Student: How does a small helical binder hold on to a surface where greasy leucines and isoleucines lie among charged side chains? That is the problem at this site on CsoR, a copper-sensing transcriptional repressor from Veillonellaceae.

The target sequence is: MNSPTQNTLSQEEEKRLLSRLNRIEGQVRGIKNMLSQERPYTEVLIQVNAVQAAMHSFTKEMLSHYIHTAVAPELGDAAPHITTELTDLIQKALR

The starting minibinder, 63 residues long, is: MSEETKERMEDFSRALELLEEIREVPSEAASNLYEVLHKILEEERERVLLEEAIREAEKALKQ

Tutor: Burying hydrocarbon generally pays, while burying a charge without a partner is costly. All the structures and binding effects we discuss come from computation rather than experiment. Each mutant is compared with the reference, the best design so far, which for now is the starting one.

Student: What does glutamate 35 to valine do in the binder's second helix?

Tutor: It is predicted to be neutral, so the reference stays. Neither side chain keeps contact with the target, so the new hydrocarbon has nothing there to cover.

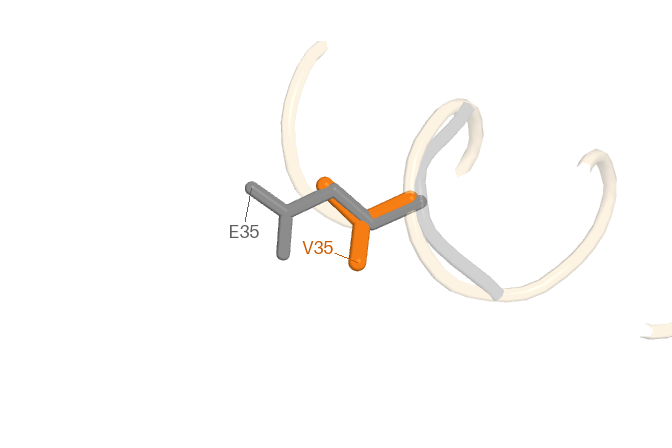
Glutamate 35 to valine has no target residue near enough to draw; close-ups show the old side chain in gray, the new in orange and target residues in blue. Only one of the repeated predictions is pictured each time, with dashes for its possible hydrogen bonds; only those that persist from model to model count as bonds in the text.

Student: What about glutamate 4 to valine, arginine 14 to isoleucine, glutamate 28 to leucine and alanine 30 to leucine together?

Tutor: That mutant ranks about the same and is not kept. Binder position 4 loses its salt bridge to the target's Arg95, and position 14 leaves target Leu89. Meanwhile the binder's Leu28 makes a backbone hydrogen bond to target Glu74, and its Leu30 settles against target Val71. Gains and losses may cancel.

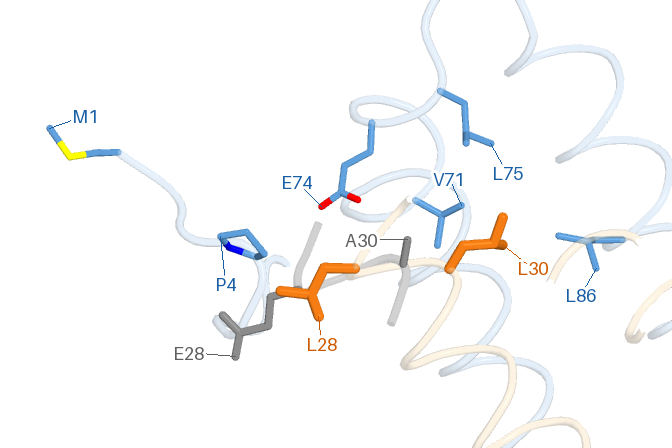
Glutamate 28 to leucine and alanine 30 to leucine, with target Pro4, Val71, Glu74 and Leu75.

Student: And arginine 14 to methionine, alanine 15 to valine, asparagine 32 to tyrosine and glutamate 44 to valine?

Tutor: Predicted binding is weaker. The binder's Met14 and Val15 still meet target Leu89, Tyr32 only grazes target Tyr66, and Val44 adds target His56 to its contact with Leu94. Elsewhere, the salt bridge from binder Glu4 to target Arg95 disappears. That may contribute, but no substitution can be singled out.

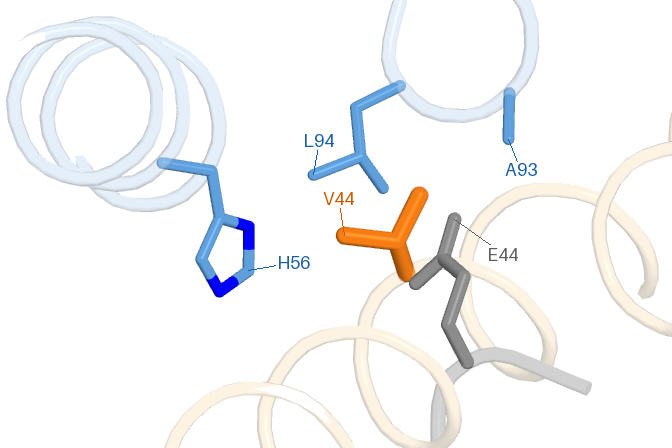
Glutamate 44 to valine, with target His56, Ala93 and Leu94.

Student: Suppose we combine phenylalanine 12 to leucine, arginine 14 to alanine, glutamate 21 to alanine and leucine 37 to asparagine.

Tutor: The mutant ranks far worse, with no reliable bound arrangement. In the reference, the binder's Leu37 lies against target Leu86 and Ile90, where a polar amide would find few partners. That is a plausible cause, though the other substitutions also alter residues near the target.

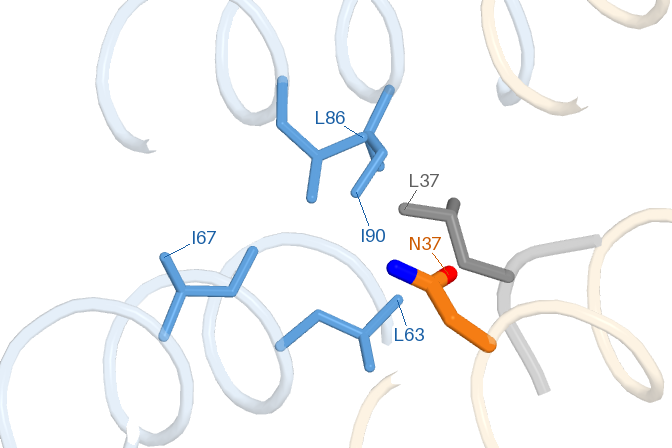
Leucine 37 to asparagine, with target Leu63, Ile67, Leu86 and Ile90.

Student: How do valine 25 to lysine, asparagine 32 to phenylalanine, leucine 37 to arginine and glutamate 44 to arginine fare?

Tutor: They are predicted to impair binding severely, and the binder cannot be placed with confidence. Charge arrives at binder position 37, which faced hydrocarbon, and reverses at position 44, which lay against target Leu94. Either could be costly, but their effects are not separated from the rest.

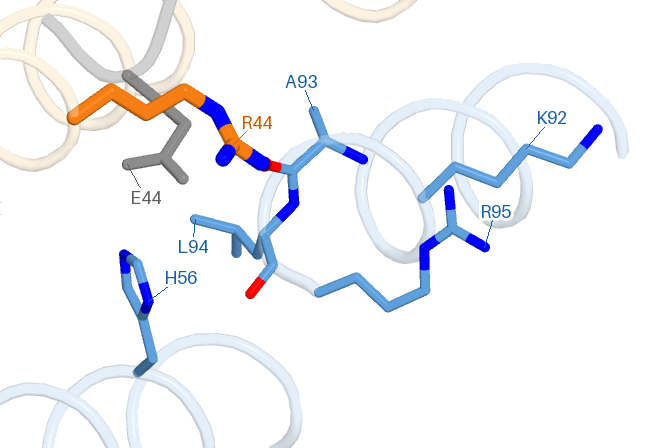
Glutamate 44 to arginine, with target His56, Lys92, Leu94 and Arg95.

Student: What happens with arginine 8 to lysine, aspartate 11 to glutamate, alanine 29 to valine and leucine 33 to proline?

Tutor: This combination is predicted to be strongly deleterious, leaving no trustworthy complex. The binder's Leu33 was nestled against target Tyr66, Ile67 and Val71. Proline would shorten that side chain and remove a backbone hydrogen-bond donor within the helix, so it is a likely suspect. Valine might also crowd binder position 29, beside target Ala70.

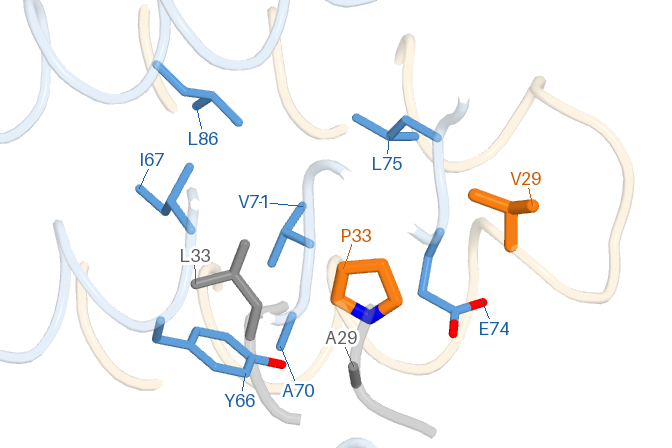
Leucine 33 to proline and alanine 29 to valine, with target Tyr66, Ile67, Ala70 and Val71.

Student: And arginine 14 to isoleucine alone?

Tutor: It ranks worse. The binder's Ile14 still touches target Leu89 and removes a positive charge near target Lys92, which sounds helpful. However, binder Asp11 loses Leu89, and contacts with target Glu74 rearrange. The contacts don't clearly explain the result, especially as this substitution also appeared in a neutral combination.

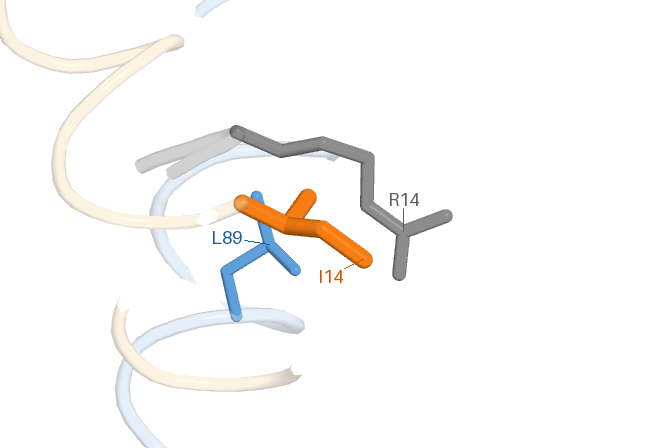
Arginine 14 to isoleucine, with target Leu89.

Student: What does leucine 33 to glutamate do?

Tutor: The mutant is predicted to bind much more weakly, and no convincing docked structure emerges. Here one substitution is responsible. A carboxylate against the target's Tyr66, Ile67 and Val71 would give up water with no positive partner in return. Like the proline mutant, this suggests that binder position 33 needs substantial nonpolar packing.

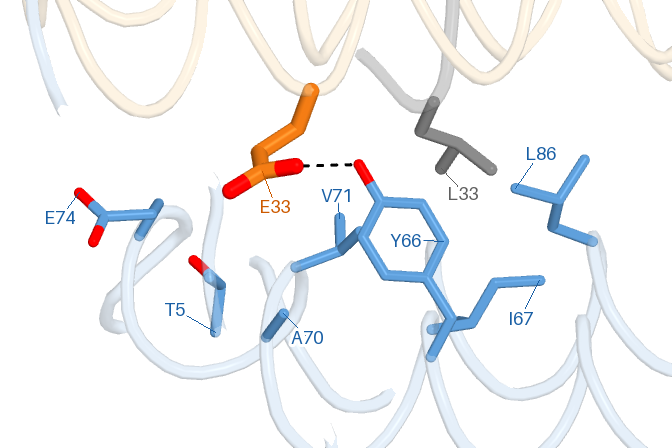
Leucine 33 to glutamate, with target Tyr66, Ile67, Ala70 and Val71.

Student: What of alanine 15 to isoleucine, leucine 18 to alanine, alanine 30 to arginine and leucine 37 to arginine?

Tutor: Predicted binding is far weaker, and the binder's placement is uncertain. Shrinking its Leu18 would remove packing against target Glu85 and Leu86, while Ile15 might crowd target Leu89. Every polar replacement of binder Leu37 so far accompanies a large drop, though always alongside other changes.

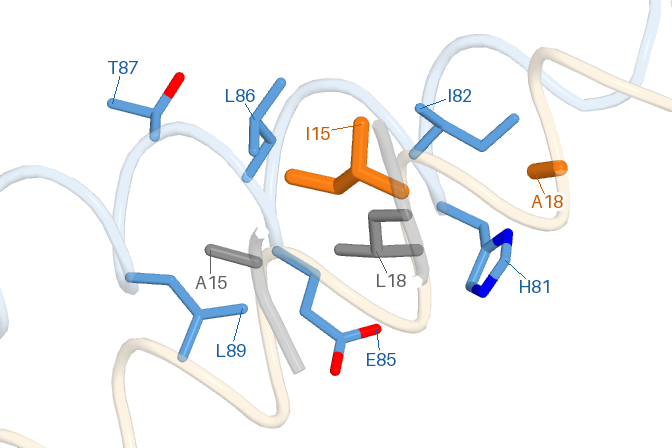
Alanine 15 to isoleucine and leucine 18 to alanine, laid onto the earlier design's pose, with target Ile82, Glu85, Leu86 and Leu89.

Student: How about alanine 30 to isoleucine?

Tutor: This mutant is predicted to bind more tightly and becomes the reference. The binder's Ala30 only brushed target Val71, whereas Ile30 rests against target Glu74 and Leu75. Binder Ile22 also gains Leu75, although Val25 loses target Glu74. The branched side chain probably fills spare room and extends the nonpolar interface. Leucine here reached Val71 instead, but its own effect was never isolated.

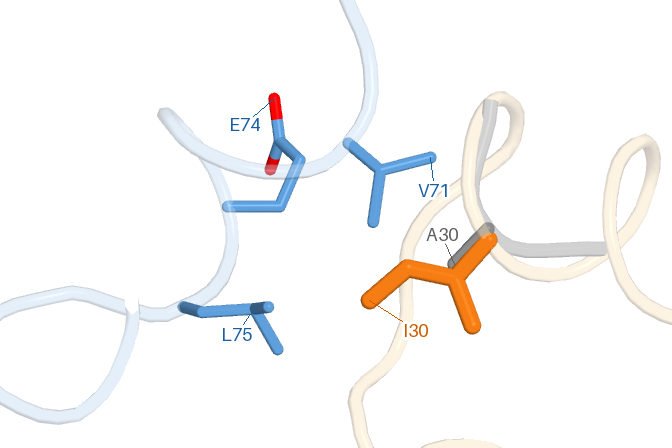
Alanine 30 to isoleucine, with target Val71, Glu74 and Leu75.

Student: On that background, what about aspartate 11 to tyrosine, alanine 29 to proline, asparagine 32 to aspartate and glutamine 63 to asparagine?

Tutor: The set ranks better, and all of it carries into the new reference. The binder's Tyr11 meets the same target residues as the aspartate did, Leu89, Lys92 and Ala93, perhaps covering them more fully. Its Pro29 keeps the backbone hydrogen bond to target Tyr66 and the contact with Ala70, while trading Val71 for Glu74. Proline often suits the start of a helix, where this one sits.

Binder Asp32 scarcely reaches the target, and Asn63 has no lasting contact. New hydrogen bonds also link binder Ser27 to target Glu74 and binder Glu28 to target Asn2. The credit belongs to the group.

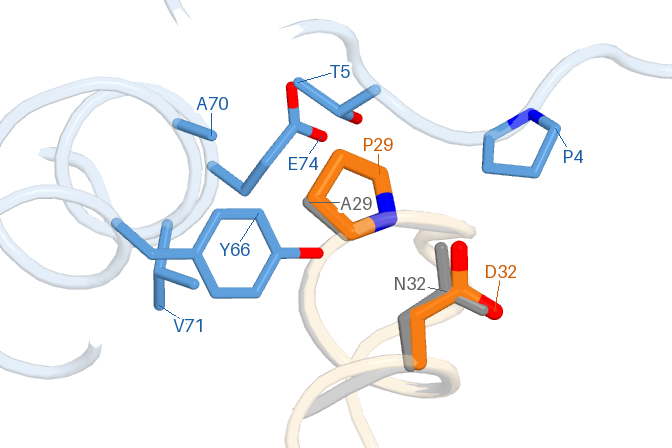
Alanine 29 to proline and asparagine 32 to aspartate, with target Pro4, Tyr66, Ala70 and Glu74.

Student: Does serine 2 to leucine change anything?

Tutor: Predicted binding is much the same, so the reference stands. This loop position at the binder's beginning stays clear of the target with either side chain.

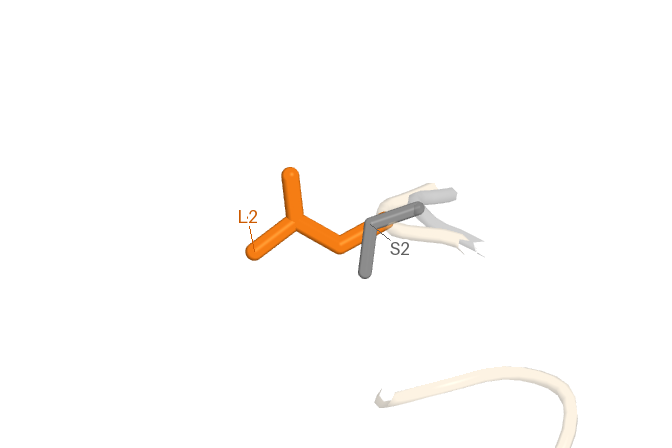
Serine 2 to leucine, with no target residue close enough to draw.

Student: And phenylalanine 12 to serine?

Tutor: It is predicted to be neutral and is not adopted. The binder's Phe12 leaned on target Ala93, which serine hardly reaches. The hydrogen bonds from binder Arg8 and Glu28 also go. Apparently this ring contributes little in the current design.

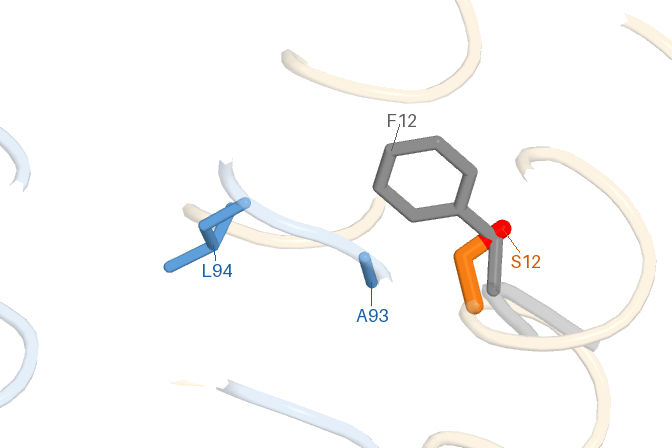
Phenylalanine 12 to serine, with target Ala93 and Leu94.

Student: What about glutamate 52 to aspartate?

Tutor: The ranking hardly moves, and glutamate stays. The substitution shortens an acidic side chain in the binder's second helix, and neither version engages the target.

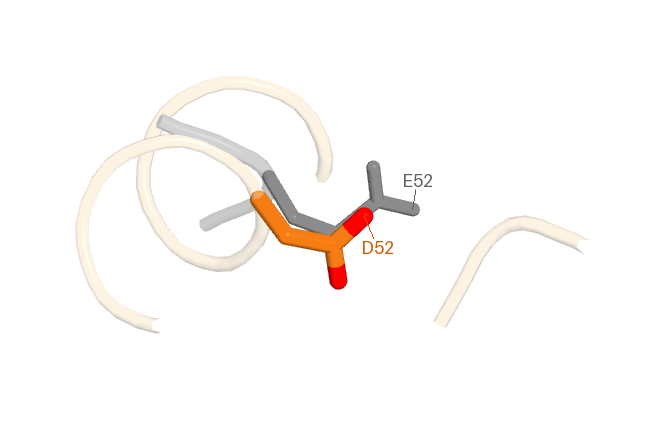
Glutamate 52 to aspartate, with no target residue in drawing range.

Student: How does arginine 8 to methionine fare?

Tutor: It ranks level with the reference, which we keep. The binder's Arg8 hydrogen-bonds to the backbone of target Ala93, but also sits against the like-charged target Arg95. Methionine touches both without the bond or the repulsion, so the changes may offset each other.

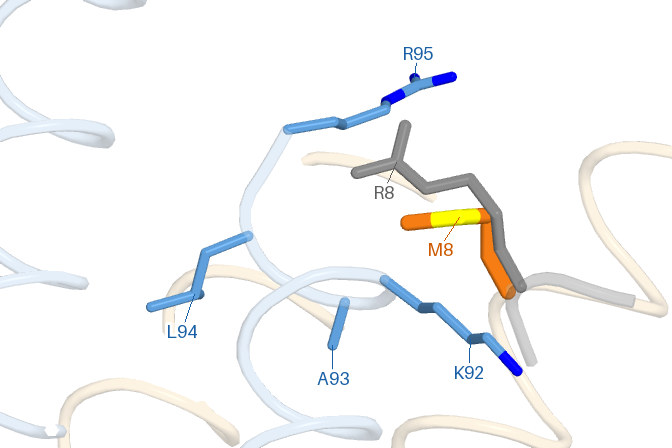
Arginine 8 to methionine, with target Ala93 and Arg95.

Student: And arginine 8 to leucine?

Tutor: That is also predicted to be neutral, so arginine remains. The binder's Leu8 touches only target Arg95. As with methionine, binder Leu41 loses target Leu94 and binder Glu28 loses its bond to target Asn2. Position 8 evidently tolerates uncharged replacements.

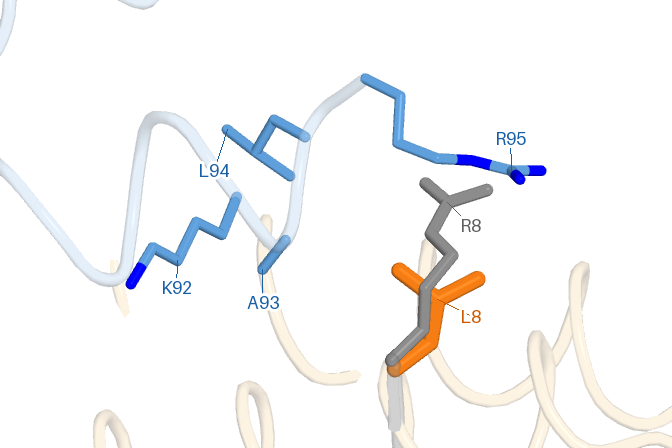
Arginine 8 to leucine, with target Ala93, Leu94 and Arg95.

Student: What does glutamate 28 to phenylalanine do?

Tutor: Predicted binding is about unchanged, and the reference holds. The binder's Phe28 still contacts target Asn2 but cannot make glutamate's hydrogen bond. That bond, to the target's probably mobile tail, seems dispensable.

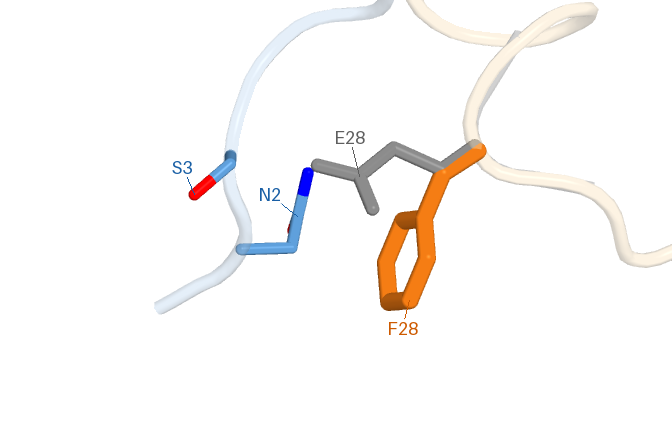
Glutamate 28 to phenylalanine, with target Asn2 and Ser3.

Student: And glutamate 24 to lysine?

Tutor: The mutant ranks about the same and is set aside. Neither residue at this spot in the binder's first helix holds a target contact, which probably explains why reversing the charge matters so little.

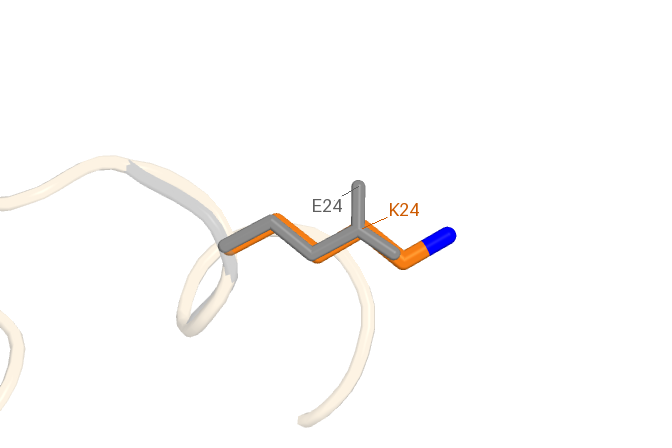
Glutamate 24 to lysine, with no target residue near enough to show.

Student: Which design is best overall?

Tutor: The one carrying Ile30 together with Tyr11, Pro29, Asp32 and Asn63. It ranks far better than the start, and its interface is predicted with confidence.

Its sequence is: MSEETKERMEYFSRALELLEEIREVPSEPISDLYEVLHKILEEERERVLLEEAIREAEKALKN

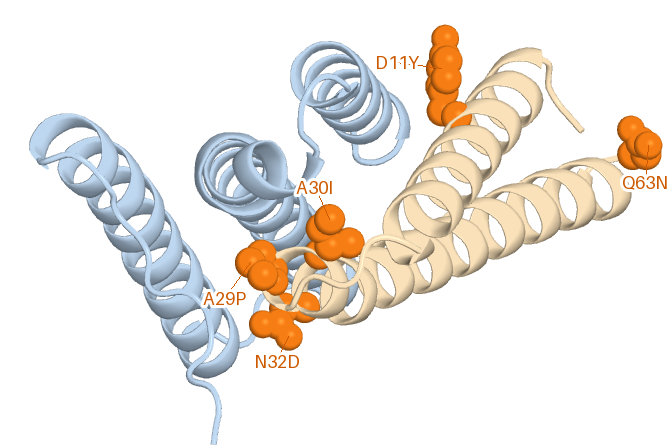
The whole final complex, with the target pale blue, the binder pale orange and side chains that differ from the start as orange spheres.

Student: So what does this target want from a binder?

Tutor: The predictions favor a continuous nonpolar core. Binder Leu33 covers target Tyr66, Ile67 and Val71, and binder Ile30 extends the packing to Glu74 and Leu75; those two have the most direct support. Evidence from combined substitutions favors keeping binder Leu37 against target Leu63, Leu86 and Ile90, and binder Leu18 against Ile82, Glu85 and Leu86.

Around that core, the predictions favor Tyr11 and Pro29 as part of their group, and arginine over isoleucine at binder position 14. Binder positions 8, 12 and 28 accept quite different side chains, and changes away from the target gain nothing on their own. Above all, the predictions favor avoiding charge at position 33, and probably also proline there and polar side chains at position 37.